The target is molybdenum-pterin-binding protein 2. The site is mostly β-strand surface, with a short loop and one helical residue, and the binder is a helical minibinder of 83 residues.

Target sequence: MTIQSINVRNQFRGTIKEIIEGPVLSEVDVTTPSGIVTSVITTRSVRELDLKPGREVIAFVKSTEVSIATL

Starting binder: SLSSAFRKKFIKVASAVVEQALKELRKLPKSAVSKKLARATFRRVFKEFLKNNPELGISKKMIALVEANEDDLVDIIHDEVTN

Structure prediction before any mutation:
Amino acid sequence: MTIQSINVRNQFRGTIKEIIEGPVLSEVDVTTPSGIVTSVITTRSVRELDLKPGREVIAFVKSTEVSIATL
Amino acid sequence: SLSSAFRKKFIKVASAVVEQALKELRKLPKSAVSKKLARATFRRVFKEFLKNNPELGISKKMIALVEANEDDLVDIIHDEVTN
């Protein structure tokens, strides 16, 4: 399932594995078929989106923020 | 895992620095807060945080991690003040 109102090409459907909550910032780790995707967002955003371990989410990243390296 | 405690400390340290930077910048009109000012404020607040909290034992590795994430943290600060 892809969010229809977001024009972002890199979307990763997954389940929240862990939330490390700080007073202002939180880290949200999402388990996806491609591995763990990590996001650092405001704790306010975590609360507004009602993010919890076990919740199904879509992680996304702008194309300009994706880096490529060789093996 | 072994990196969990380190990640928790990063989030706590980064949160404290961002919180203080926001506290200072919110005293200004939104139009006065450029990305450049947010970056300058972040850098000064981080240095003061390290100086004023030596008991926290912030490692060189932690300092490097915060600095490596400066652009993202400054973007968060700027967005929070201007939106």

At the start, binder helix 1 made most of the contacts. Its R7 formed salt bridges with target E18, E27 and D29, while its R7, K8 and I11 gathered around target I20. Binder S15 and E19 met the target loop, which spans G22 to V24. From helix 3, I76 rested on target L25, and E80 lay against target T42 and paired with target R44.

All structures here are predictions, and every change in binding is a computational model's assessment of them rather than a measurement.

## Candidate 1

S4N with S15Q was predicted to be neutral, so the starting design remained the current lead. Q15 kept serine's hydrogen bond to the target L25 backbone and also reached target G22. Nonpolar contacts grew nearby, but binder R7 lost its salt bridges to target E18 and D29, so gains and losses may have cancelled.

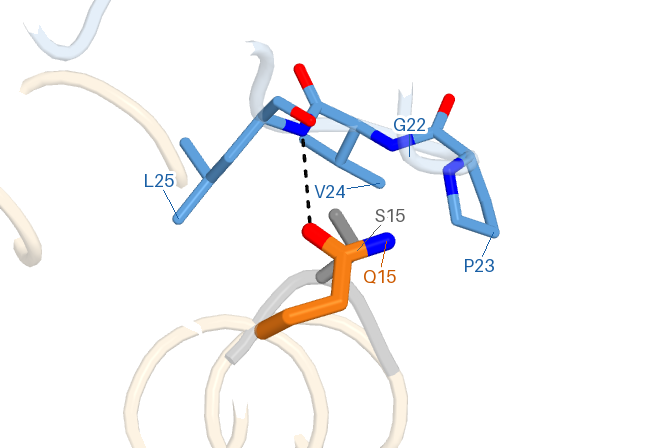
S15Q beside target G22 to L25, with the old side chain gray, the new one orange and target residues blue. In every panel, a dashed line is a polar contact in that particular model; a bond that most other predictions lack is treated as absent in the text.

## Candidate 2

With S4L and S15N, the modelled interface improved, and both mutations were carried forward. N15 hydrogen-bonded to the backbone of target V24 as well as L25, while L4 only grazed target E18 and I20. A short amide plausibly suits this exposed backbone, though neither mutation was tested alone.

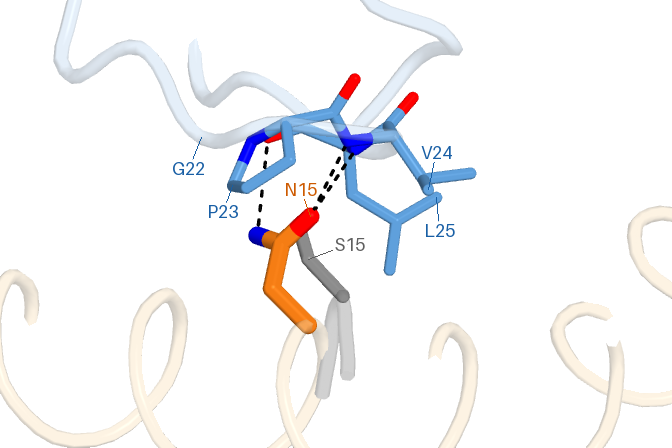
S15N with target G22, P23, V24 and L25.

## Candidate 3

E19R and L22Y were predicted to weaken binding. Both original residues had rested on target V24, and E19 also on target P23. The variant could not be placed reliably, so crowding of the loop by the larger side chains is only a guess.

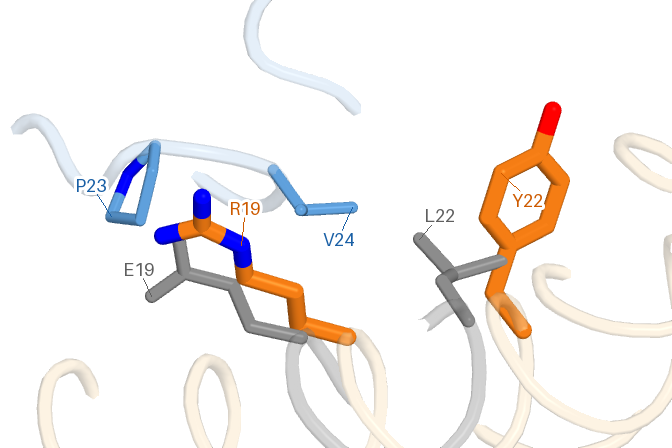
E19R and L22Y near target P23 and V24.

## Candidate 4

L4M plus N15T was predicted to destabilize the complex severely. No dependable binding geometry emerged. Threonine branches close to the helix backbone and may be unable to reproduce the hydrogen bonds from N15 to target V24 and L25. Binder L4 had little contact to lose.

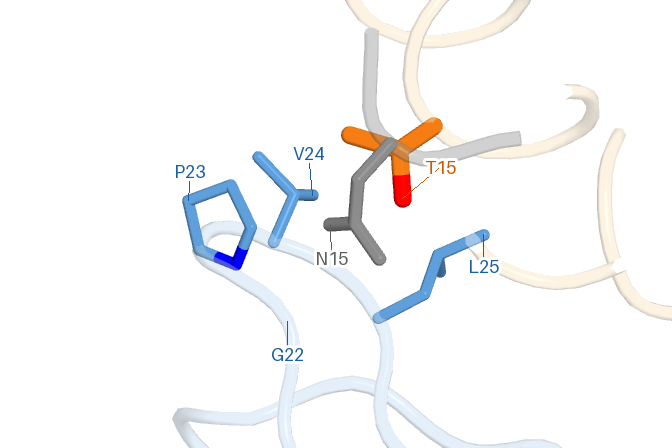
N15T beside target G22 to L25.

## Candidate 5

The pair K8M and A14F was predicted to be deleterious. K8 had leaned on target I20, and A14 had just reached target L25. A phenyl ring may not fit where that methyl group sat, but the variant's placement was too uncertain to tell.

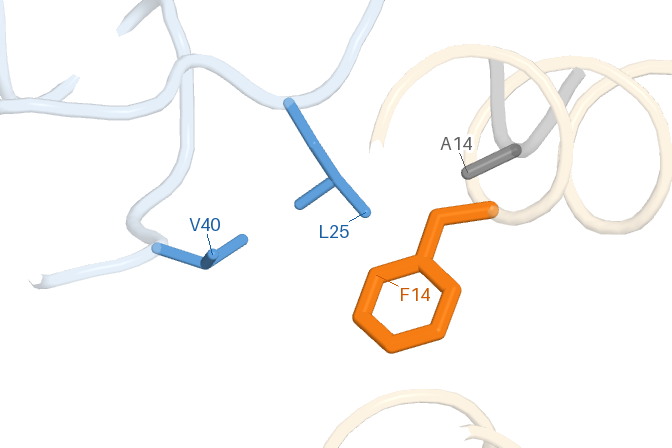
A14F with target L25 and V40.

## Candidate 6

L22M and D72H were predicted to strengthen binding greatly, and this became the current lead. On helix 3, D72 had made no lasting contact, whereas H72 hydrogen-bonded to the target V40 backbone. M22 touched target V24 more lightly than leucine had, and binder V18 settled against target L25. The added anchor on a strand is an attractive explanation, although the two mutations were not separated.

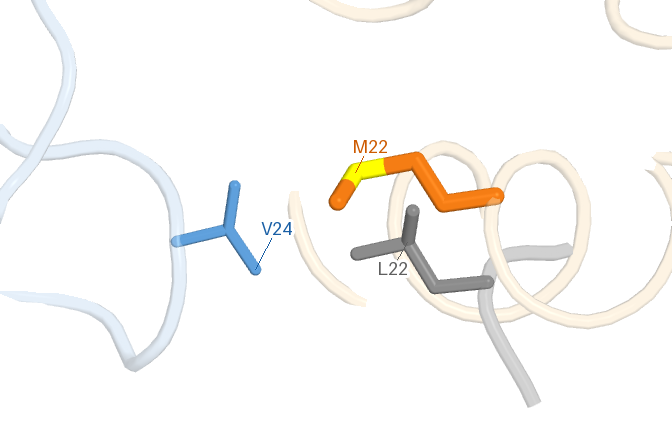
L22M next to target V24.

## Candidate 7

After R7A and E80K, the modelled interface deteriorated sharply, leaving no trustworthy arrangement. Alanine cannot replace the salt bridges from R7 to target E18, E27 and D29, and lysine puts a positive charge where E80 had paired with target R44. Either loss of charge complementarity could be responsible.

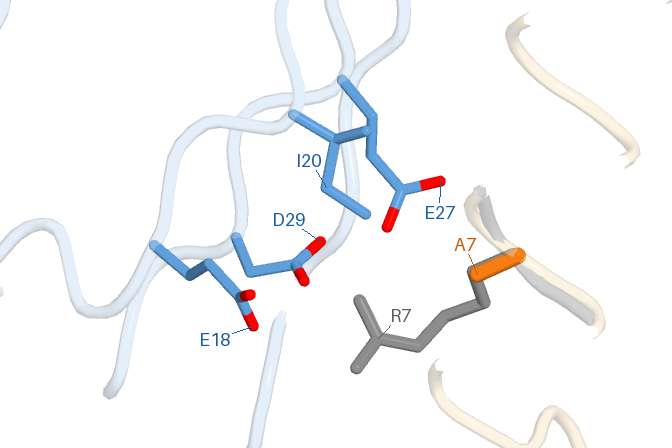
R7A laid onto the earlier design's pose, with target E18, I20, E27 and D29.

## Candidate 8

N15H with V18F was predicted to weaken binding greatly. N15 had fitted against the target loop and V18 against target L25. Two rings a helical turn apart may be too bulky there, though no reliable structure was available to check.

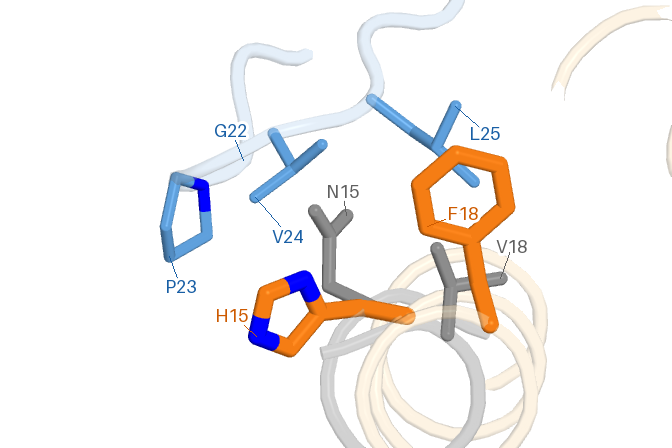
N15H and V18F beside target G22 to L25.

## Candidate 9

I11R and V18N were predicted to be strongly deleterious, and the binding mode was unresolved. I11 had covered target I20 and E27, and V18 had covered target L25. Polar replacements probably made these surfaces costlier to bury.

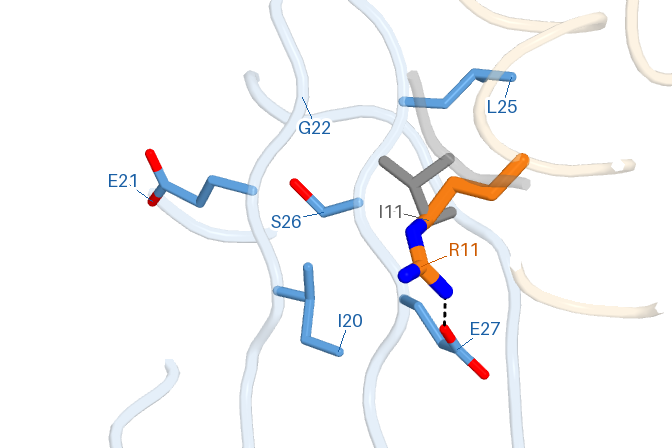
I11R among target I20, L25, S26 and E27.

## Candidate 10

The modelled interface deteriorated markedly with E19Q and L73R. Q19 still lay on target P23 and V24, and R73, like leucine, on target L25. Binder V18 lost target L25 while binder I11 gained target V40. These modest shifts hardly explain the result, although a charge against the target's leucine could be unfavorable.

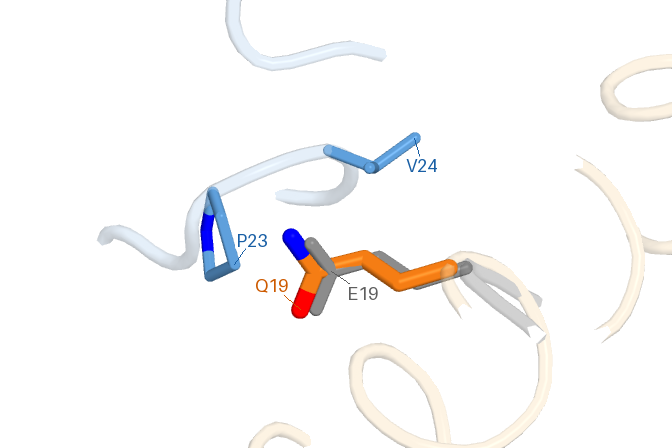
E19Q with target P23 and V24.

## Candidate 11

Combining L4T with N15F was predicted to destabilize the complex greatly. The binder's position was uncertain, but a phenylalanine side chain cannot make the hydrogen bonds that N15 had offered target V24 and L25. That seems a likelier cause than altering the glancing contacts of binder L4.

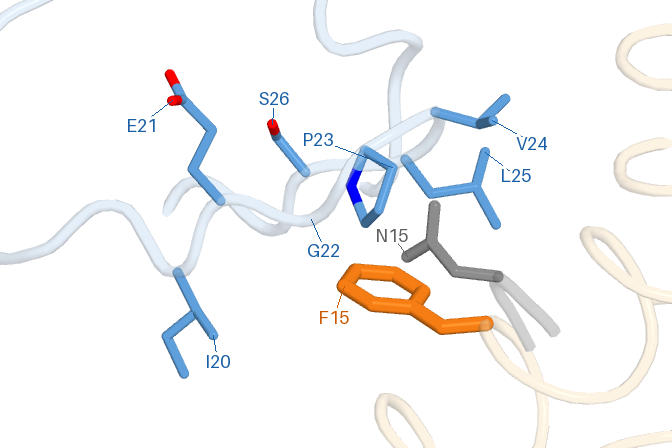
N15F alongside target I20 to S26.

## Candidate 12

N15S and E19G were predicted to be beneficial, and both entered the current lead. The restored serine kept the backbone hydrogen bonds to target V24 and L25, while glycine gave up most of glutamate's loop contact. Binder I11 gained target S26 and binder E80 regained target T42, although binder L73 left target L25. Smaller side chains may have let the helix seat better.

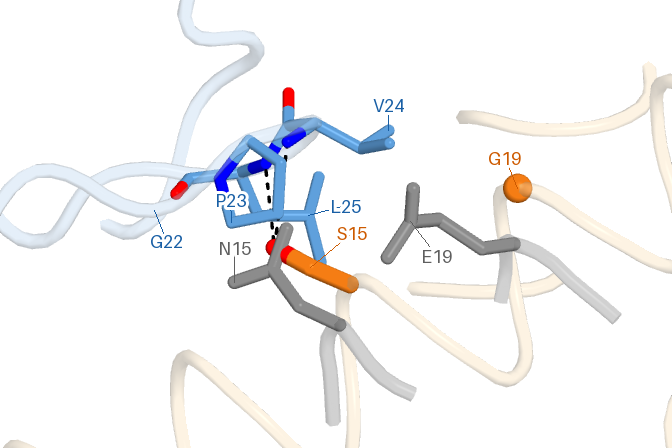
N15S and E19G beside target G22 to L25.

## Candidate 13

L4K with S34T left predicted binding essentially unchanged and was not kept. Binder position 4 traded nonpolar contact with target I20 for a salt bridge to target E18, apparently an even exchange. Position 34, in a binder loop, had no persistent target contact either way.

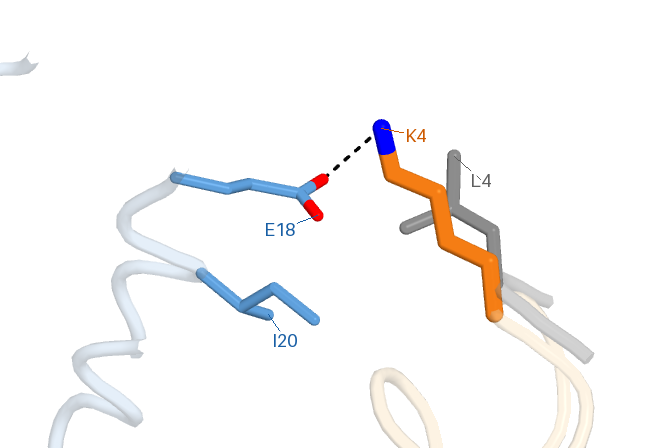
L4K with target E18 and I20.

## Candidate 14

I11A and V18A were predicted to weaken binding substantially. I11 had nestled among target I20, S26, E27 and V40, and V18 against target L25, but the alanines only skimmed the surface. Binder R7 also lost its salt bridge to target E18. The truncations likely left the middle of the interface underfilled.

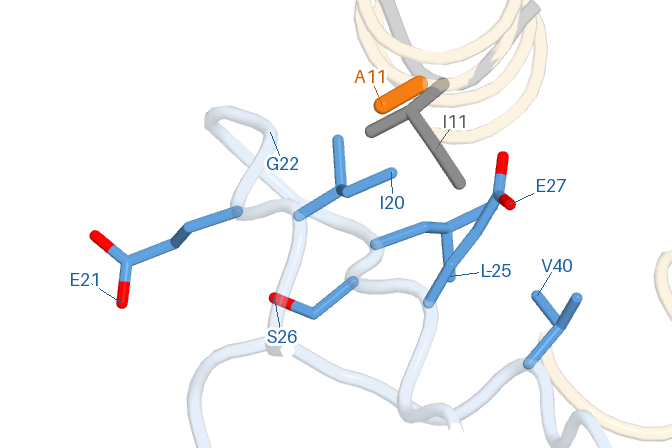
I11A among target I20, S26, E27 and V40.

## Candidate 15

With K8F and I11T, the modelled interface deteriorated badly. F8 rested on target I20 as lysine had, whereas T11 made only faint contacts. This suggests that the smaller, more polar threonine was the problem, without clearing F8.

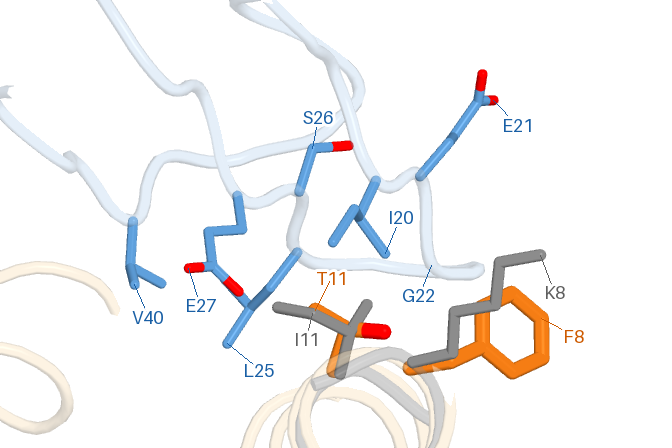
I11T and K8F near target I20, S26, E27 and V40.

## Candidate 16

L4V plus V18Y was predicted to be highly deleterious. V4 lost leucine's hold on target I20. Y18 reached target V24 as well as L25, but binder S15 lost its hydrogen bond to target V24, and helix 3 lost packing from I76 to target L25 and from E80 to target T42. The large ring may have wedged the partners apart.

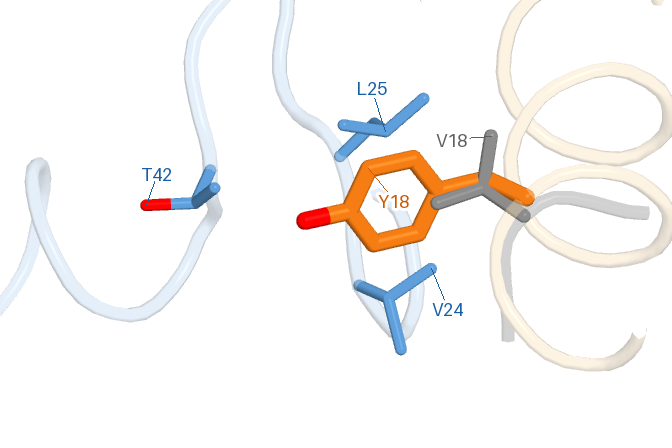
V18Y with target V24, L25 and T42.

## Candidate 17

F10M and I11Q were predicted to destabilize the complex considerably. M10 lost phenylalanine's light touch on target V40. Q11 lay against target L25 and S26, giving up isoleucine's contacts with target I20, E27 and V40, probably because an amide is a poor match for that patch.

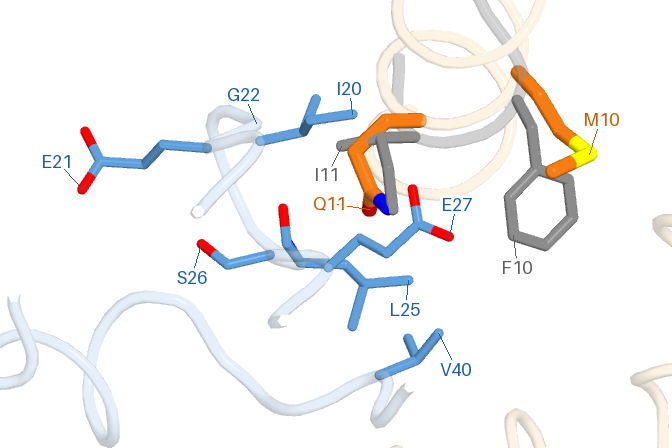
I11Q and F10M near target I20, L25, S26, E27 and V40.

## Candidate 18

Predicted binding weakened drastically with R7V and S15K, and no convincing complex formed in the model. Valine cannot pair with the target's acidic cluster as R7 did, and lysine may be too long for the place serine held beside the loop backbone.

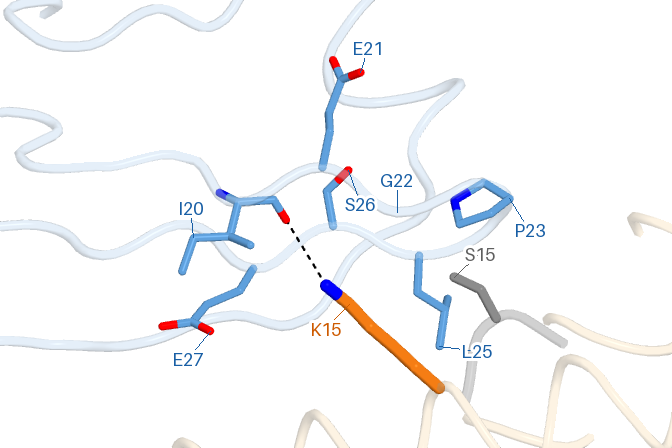
S15K with target G22, P23, L25 and neighbors.

## Candidate 19

I11R with V18I was predicted to be severely deleterious, leaving the binder's orientation in doubt. V18I is a mild change beside target L25, so suspicion falls on arginine, which seems ill suited to isoleucine's spot between target I20 and V40 despite the nearby target E27.

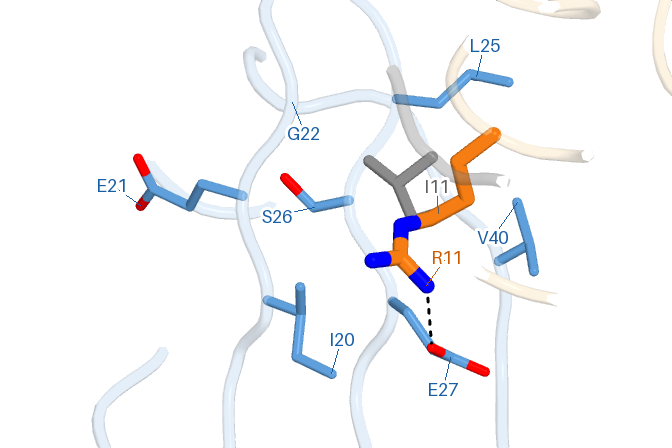
I11R among target I20, S26, E27 and V40.

## The final design

Candidate 12 was the best overall and was predicted to bind far more strongly than the start, with a confidently modelled interface. Its net mutations were S4L, E19G, L22M and D72H.

Final binder: SLSLAFRKKFIKVASAVVGQAMKELRKLPKSAVSKKLARATFRRVFKEFLKNNPELGISKKMIALVEANEDHLVDIIHDEVTN

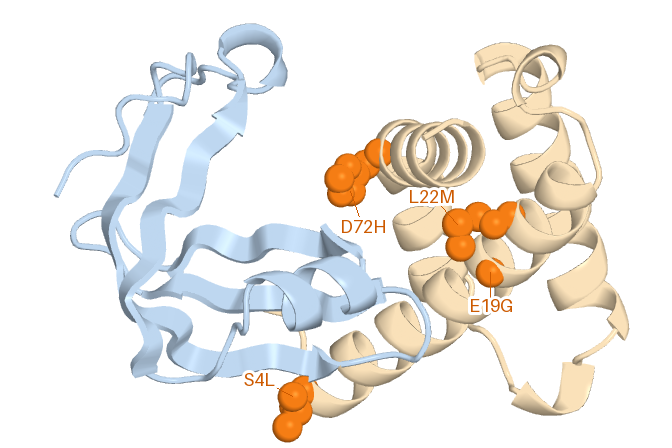
The whole final complex, with the target pale blue, the binder pale orange and side chains that differ from the start as orange spheres.

## What this target wants

The predictions favor a snug aliphatic center, with binder I11 against target I20 and V40, and binder V18 and I76 on target L25. Around it they favor matched charges: binder R7 at target E18, E27 and D29, and binder E80 at target R44. Exposed target backbone suits a compact polar side chain at binder position 15, serine or asparagine, and the best design also reached the target V40 backbone with H72. Binder position 4 accepted leucine or lysine.

Since all mutations came in pairs, the cautions are inferences. The predictions argue against shrinking binder I11 or making it polar, placing rings at 14, 15 or 18, and using threonine or lysine at 15. They also disfavor arginine at 73 beside target L25, and disrupting the salt bridges on the flanks.